# Shaping an antibody against a DUF2277 protein

A proline stood out at this site, its rigid, nonpolar ring exposed just where a loop turned into a helix. It belonged to our target, a DUF2277 domain-containing protein, and the binder facing it was an antibody Fv.

Target sequence: MCRNITALRGLEPAATPEEIQAAALQYVRKVGGLSSISAATRPAVDEAVAEIAAATTRLLERLPERKVPPKTVPPLRRPEVVARLHAHD

Starting design: VH: EVQLVQSGAEVKKPGESLKISCKGSGYTFNLYGMGWVRQMPGKGLEWMGDIQPYNSKTTYSEKFKVQVTISADKSISTAYLQWSSLKASDTAMYYCARLRIMWIYGTDRYFDYWGQGTLVTVSS VL: DIVMTQTPLSLSVTPGQPASISCRSSQSLLDSEGYSYLHWYLQKPGQSPQLLIYKVSNRASGVPDRFSGSGSGTDFTLKISRVEAEDVGVYYCSQYLKGTSTFGQGTKVEIK

The two are predicted to dock like this:
């Protein structure tokens, strides 16, 4: 299980829309008690993810510049994940 | 309220260049892509390509790959479609459409909002 | 490229009667989770296209429940349970799987 909710401010390069969406989805699944996303729950999940990602993007744009980069990296930046994505073409 | 507002109609001659625009408002521009769709007079819809503004990643239909350039300026929430040398066969309506991308679902992509269209007429 | 084939290409319907439009893809639109990425758009006369149904069966915001979508893999259907005057226009199926998108030829729906 990846910890997609992590520090996104001050990353180099800056947090991507994919990383922001991943964090939003992790929040939505946790709060909603959703171990999986079904056809019945997906419309509500998708709407919530969109709203939370938009709010998170605004937050990161408005917060002051971070003096020290975060110690951890988002799961989607880990070398093993990046290598898997590139092997795919 | 999500809106996609396109630049006005164009009347051009063969060989001229052209850059048309699509400005998005009412949403977080960088969380979405922007596609361009051609509709020739009396014909159906043809996907030309799209762009993810945050990293400028573009994908083109093979048919249009060498004919047009798709770009974006995220600082003003605007996408562009550009020809270096128009042909009479480029006469068409051109739509921009917001690309909903859910990376967390892999290939979950579709066009949820559309611009009003830009009519481009290319004639001698 | 994935070819999208619609039938019929034209449809005249008596008001209040049902209508059905078929869309077939040249390749399976299933992802690894068993979901199909087939979308429907409506272009009313003189208007821009609008999203009608996404991912086979999900109605876009504001779309009446007389519209429904079904199907999987390569064969998909859009149904209008009772056609109304405001439903006239051209209906397009579309896919966006694996990095490129294609549209069907369109089905023109008219009131008889």
């Amino acid at each position: 299980m990846c910890r997609n909710i992590t520090a996104l401010r001050g990353l180099e390069p800056a947090a991507t829309p994919e990383e922001i969406q991943a964090a939003a989805l992790q929040y939505v699944r946790k709060v909603g008690g959703l171990s999986s996303i079904s056809a019945a729950t997906r419309p509500a999940v998708d709407e919530a993810v969109a709203e939370i990602a938009a709010a998170t993007t605004r937050l990161l744009e408005r917060l002051p510049e971070r003096k020290v980069p975060p110690k951890t990296v988002p799961p989607l930046r880990r070398p093993e994940v990046v290598a898997r994505l590139h092997a795919h073409d | 309220e999500v809106q996609l507002v396109q630049s006005g109609a164009e009347v051009k001659k063969p060989g001229e260049s052209l850059k048309i625009s699509c400005k998005g408002s009412g949403y977080t521009f960088n969380l979405y892509g922007m596609g361009w769709v051609r509709q020739m007079p009396g014909k159906g819809l043809e996907w030309m390509g799209d762009i993810q503004p945050y990293n400028s990643k573009t994908t083109y239909s093979e048919k249009f790959k060498v004919q047009v350039t798709i770009s974006a300026d995220k600082s003003i929430s605007t996408a562009y479609l550009q020809w270096s040398s128009l042909k009479a066969s480029d006469t068409a309506m051109y739509y921009c459409a917001r690309l909903r991308i859910m990376w967390i679902y892999g290939t979950d992509r579709y066009f949820d909002y559309w611009g009003q269209g830009t009519l481009v007429t290319v004639s001698s | 490229d994935i070819v999208m084939t619609q039938t019929p290409l034209s449809l005249s319907v008596t008001p209040g009667q049902p209508a059905s439009i078929s869309c077939r893809s040249s390749q399976s639109l299933l992802d690894s989770e068993g979901y199909s990425y087939l979308h429907w758009y409506l272009q009313k006369p003189g208007q821009s296209p609008q999203l009608l149904i996404y991912k086979v069966s999900n109605r876009a915001s504001g779309v009446p429940d007389r519209f429904s979508g079904s199907g999987s893999g390569t064969d998909f259907t859009l149904k209008i349970s009772r056609v109304e005057a405001e439903d006239v226009g051209v209906y397009y199926c579309s896919q966006y799987l694996k990095g490129t998108s294609t549209f069907g030829q369109g089905t023109k729906v008219e009131i008889k």

Binder residues carry the label HC for heavy chain or LC for light chain, and unlabelled residues are the target's. Numbering runs sequentially along each chain, following no antibody scheme. All the structures and binding outcomes here came from computation, and none was measured.

## 1. HC W103Y

We began in CDR-H3 with HC W103Y, and predicted affinity held steady. Tryptophan had rested against P17, E18 and Q21, with a hydrogen bond from its backbone to Q21. Tyrosine kept everything except the packing against Q21, so a smaller aromatic ring apparently sufficed. The starting design remained our baseline, the design to beat.

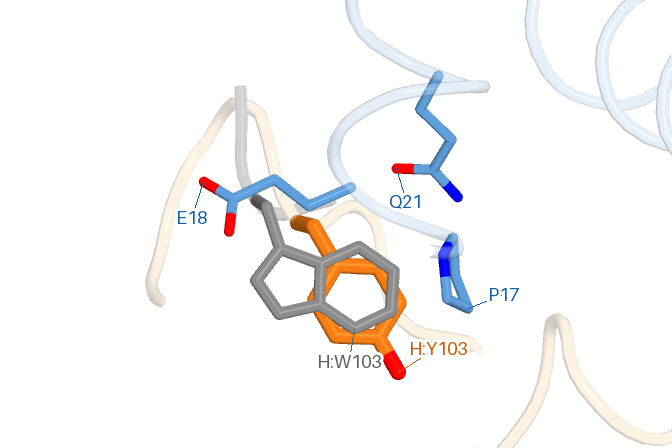
HC W103Y beside P17, E18 and Q21, with the old side chain in gray, the new one in orange and target residues in blue. Throughout, dashed lines are the polar contacts of just the one model drawn; the text follows the consensus of the predictions, so the two can differ.

## 2. HC R100I

The swap HC R100I left the modelled interface about as good as before. This CDR-H3 arginine had hydrogen-bonded to the backbone of D46, whereas isoleucine found no lasting partner. HC Y105 gained contact with I37, so the lost bond was perhaps either minor or compensated.

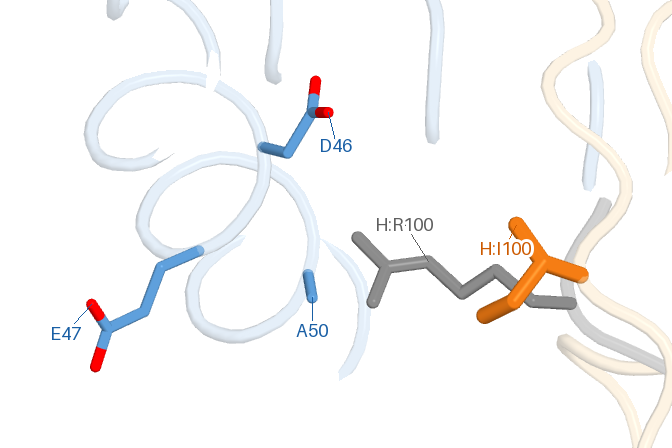
HC R100I with target residues D46, E47 and A50.

## 3. HC L31T

With HC L31T, in CDR-H1, predicted affinity fell. Leucine had covered a nonpolar patch formed by P17, A53 and A54. The shorter, more polar threonine plausibly suited that patch less well, but its placement was too uncertain to tell us what it touched.

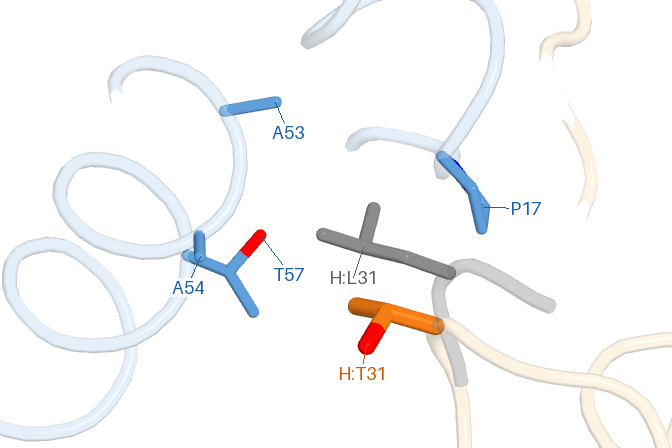
HC L31T with target residues P17, A53, A54 and T57.

## 4. HC I101H

Back in CDR-H3, HC I101H was expected to hurt. The isoleucine's backbone had hydrogen-bonded to Q21, while histidine only grazed E18 and Q21. The neighbours shifted too: HC W103 lost its P17 contact and its backbone bond to Q21, and HC I104 came away from Q21. Isoleucine may have been supporting the shape of the loop.

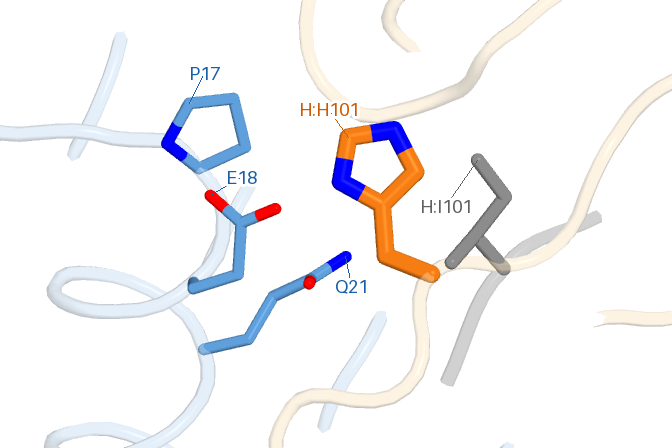
HC I101H with target residues P17, E18 and Q21.

## 5. HC I104W

The mutant HC I104W showed little change in predicted affinity. Isoleucine had lain against Q21 and L25, and the larger tryptophan touched L25 and I37 instead. HC I101 and HC W103 lost their backbone bonds to Q21, and HC Y105 lost its bond to D46. New nonpolar contact may have offset those losses.

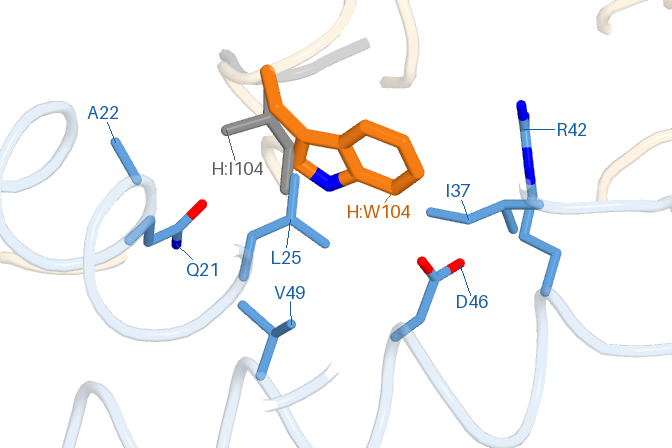
HC I104W among target residues including Q21, L25, I37 and D46.

## 6. HC N30Q

HC N30Q, in CDR-H1, was expected neither to help nor to hurt. Asparagine had merely brushed P17, and glutamine, one carbon longer, reached E61 with a hydrogen bond. Such a bond competes with water, which might explain why it bought so little.

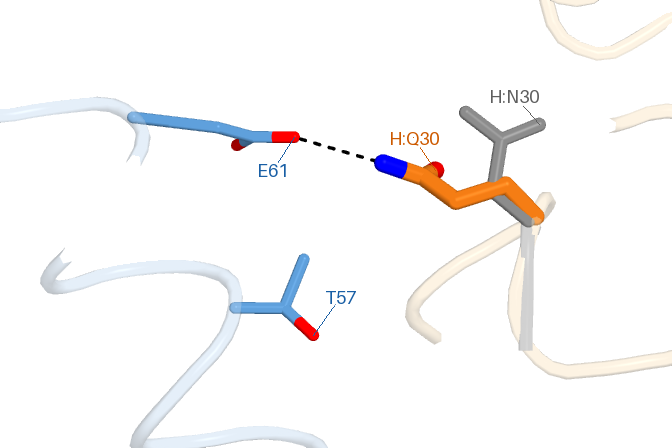
HC N30Q with target residues T57 and E61.

## 7. HC D108L

Predicted affinity stayed roughly level after HC D108L. This CDR-H3 aspartate had formed a salt bridge with R42, but it also sat near the negative D46. Leucine made no stable contact, so attraction and repulsion went together and perhaps cancelled. HC M102 also left V49, and LC K55 lost its salt bridge to D46, at no evident net cost.

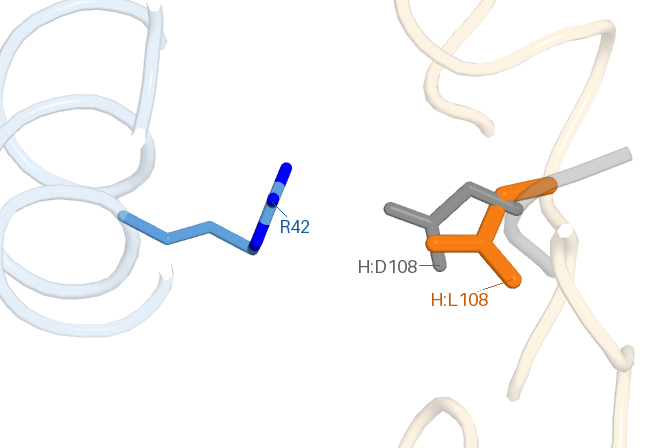
HC D108L with target residue R42.

## 8. HC I101S

With HC I101S, the modelled interface deteriorated. Serine scarcely reached Q21, and although HC Y54 gained a hydrogen bond to E18, HC W103 and HC I104 lost the same contacts as with histidine. Recall that HC I104W had broken both backbone bonds to Q21 without a net penalty. The likelier problem, then, was wider: without the branched, nonpolar isoleucine, the loop no longer held HC W103 against P17.

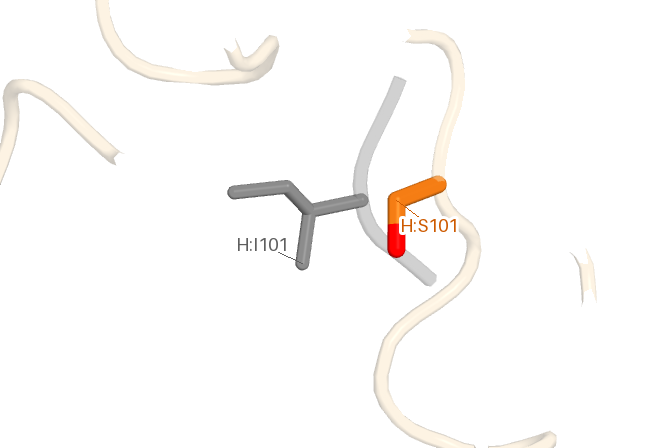
HC I101S, with no target residue near enough to be drawn.

## 9. HC N30Y

The swap HC N30Y raised predicted affinity. Where asparagine had hardly met the target, tyrosine lay against P17 and T57 and hydrogen-bonded to the backbone of A15, in the loop before the helix. HC L31 also gained I20, while HC I104 let go of Q21. Since glutamine's hydrogen bond had achieved little, the advantage probably lay in combining a broad ring with a polar tip. This mutant became the baseline.

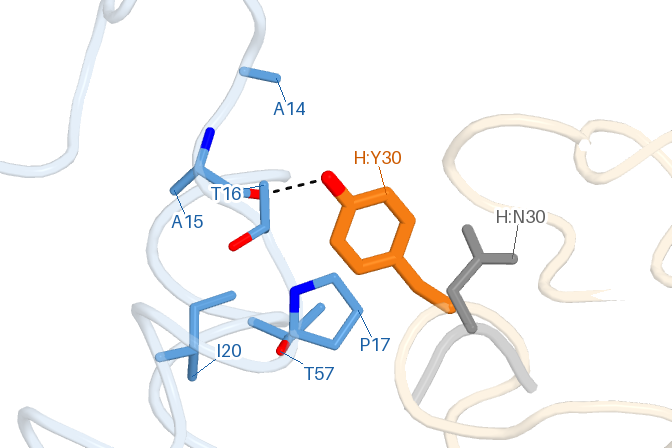
HC N30Y among target residues including A15, P17, I20 and T57.

## 10. HC T28D and HC Y54I

When HC T28D and HC Y54I came together, predicted affinity fell sharply. The CDR-H1 threonine had touched A54 and T57, and the CDR-H2 tyrosine had covered T16 and P17. Neither replacement could be placed reliably. A charge beside a largely nonpolar surface or the loss of a ring beside the proline could have been responsible, but we could not separate them.

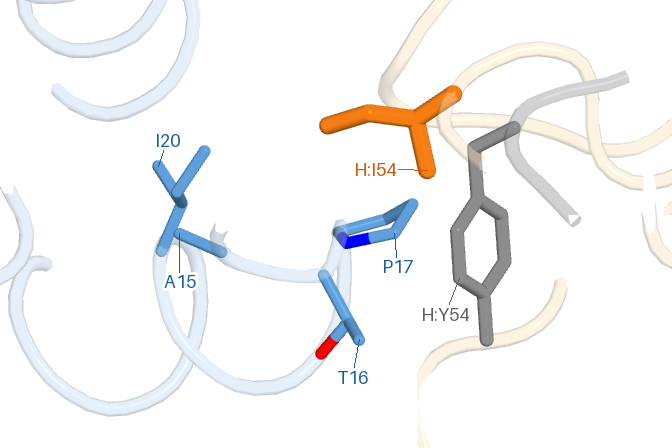
HC Y54I with target residues A15, T16, P17 and I20.

## 11. HC L31F and HC Y54W

The pair HC L31F and HC Y54W was expected to hurt severely. Phenylalanine kept leucine's P17 and I20 but traded A53 and A54 for T57, while tryptophan met T16 and P17 as tyrosine had. HC Y30 lost P17 and T57, and HC M102 lost D46, though HC I104 gained V49. Two bulkier side chains may have crowded HC Y30 aside, but neither could be blamed alone.

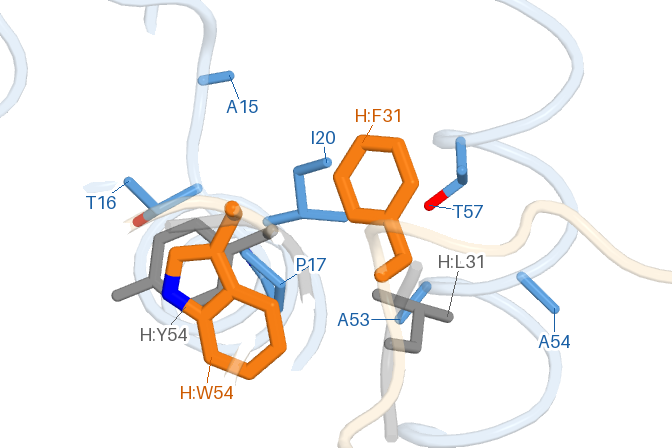
HC L31F and HC Y54W among target residues including T16, P17, I20 and T57.

## 12. HC Y30I and HC D108F

Predicted affinity decreased with HC Y30I plus HC D108F. Isoleucine retained T57 but gave up P17 and the bond to A15, and HC L31 slipped off I20. Phenylalanine replaced the R42 salt bridge with no persistent contact. Because leucine had been tolerated at HC 108, suspicion fell on the missing tyrosine, although this mutant did not isolate it.

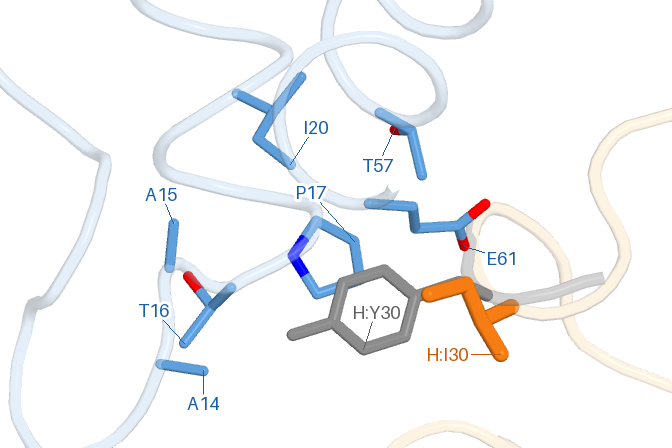
HC Y30I among target residues including A15, P17, I20 and T57.

## 13. HC T28V

With HC T28V, the modelled interface improved. Valine has nearly the shape of threonine, with a methyl in place of the hydroxyl. It kept A54 and T57 and added R58, while HC I104 gained V49. A fully nonpolar side chain seemed better matched to the carbon-rich parts of this helix face. The swap joined HC N30Y in the baseline.

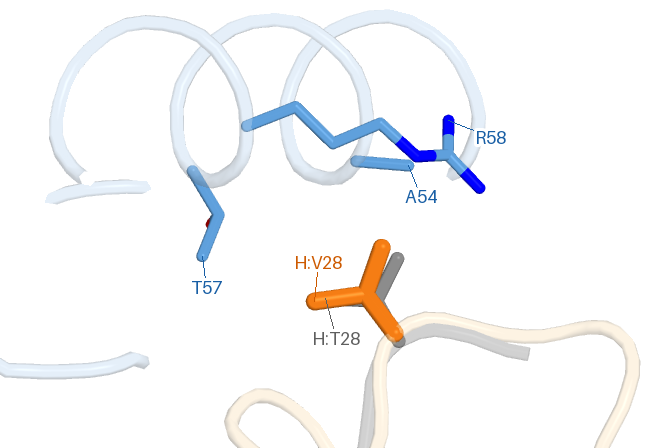
HC T28V with target residues A54, T57 and R58.

## 14. HC I104T and LC K55R

Together, HC I104T and LC K55R increased predicted affinity. Isoleucine had touched L25 and V49; threonine kept L25 and hydrogen-bonded to R42 and D46. In CDR-L2, lysine had simply sat near the like-charged R42, whereas arginine, despite the same charge, leaned against it and formed a salt bridge with D46.

Nearby, HC M102 gained Q21 and V49, and HC Y105 exchanged its earlier R42 and D46 contacts for a backbone bond to R42. The target's charged pair had plausibly found better polar partners, though the credit could not be divided. Both swaps entered the baseline.

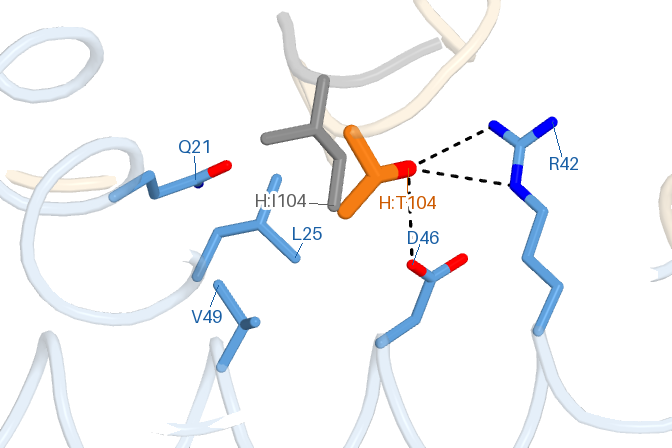
HC I104T with target residues Q21, L25, R42, D46 and V49.

## 15. HC Y30T

The swap HC Y30T lowered predicted affinity. Threonine only skimmed P17 and T57 and lacked tyrosine's bond to A15, presumably because it was too short. Farther off, HC T104 lost its bond to D46, and HC Y105 and HC G106 lost their backbone bonds to R42, though HC Y105 settled against R42 again. The baseline kept its tyrosine.

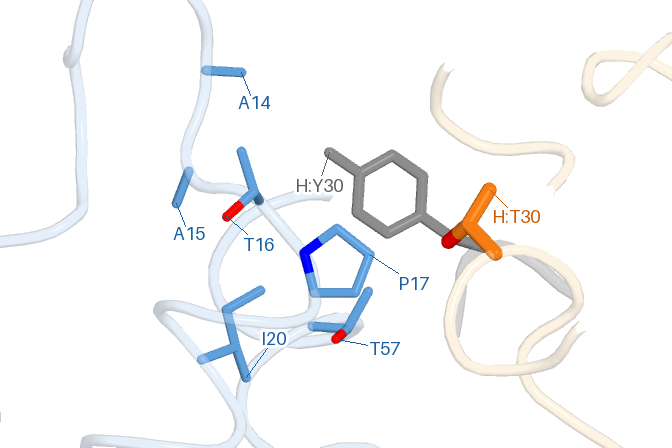
HC Y30T among target residues including A15, P17 and T57.

## What the target wanted

The best design was mutant 14, carrying HC T28V, HC N30Y, HC I104T and LC K55R. Its predicted affinity stood far above that of the start, and its interface was modelled with confidence.

Final design: VH: EVQLVQSGAEVKKPGESLKISCKGSGYVFYLYGMGWVRQMPGKGLEWMGDIQPYNSKTTYSEKFKVQVTISADKSISTAYLQWSSLKASDTAMYYCARLRIMWTYGTDRYFDYWGQGTLVTVSS VL: DIVMTQTPLSLSVTPGQPASISCRSSQSLLDSEGYSYLHWYLQKPGQSPQLLIYRVSNRASGVPDRFSGSGSGTDFTLKISRVEAEDVGVYYCSQYLKGTSTFGQGTKVEIK

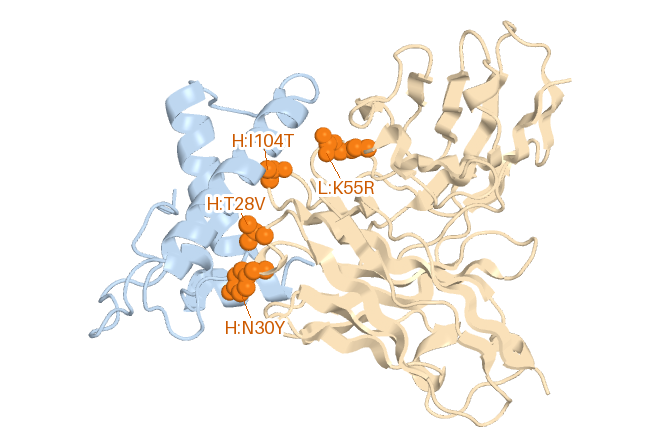
The whole final complex, with the target in pale blue, the binder in pale orange and side chains that differ from the start as orange spheres.

Around P17 and the helix face from A53 to R58, the predictions favored closely fitted, mostly nonpolar side chains: valine at HC 28, leucine at HC 31, and tyrosine at HC 30, where it also reached the A15 backbone. HC Y54 covered T16 and P17, but was never varied alone. Near Q21, they favored isoleucine at HC 101 and accepted either tryptophan or tyrosine at HC 103. At R42 and D46, they preferred polar partners, with threonine at HC 104 and arginine at LC 55 taken as a pair. HC 100 and HC 108 each tolerated losing their charge.

The predictions argued against threonine at HC 30 or HC 31, and against histidine or serine at HC 101. Most strongly, they disfavored two combinations: aspartate at HC 28 with isoleucine at HC 54, and extra bulk at both HC 31 and HC 54, beside the proline where we began.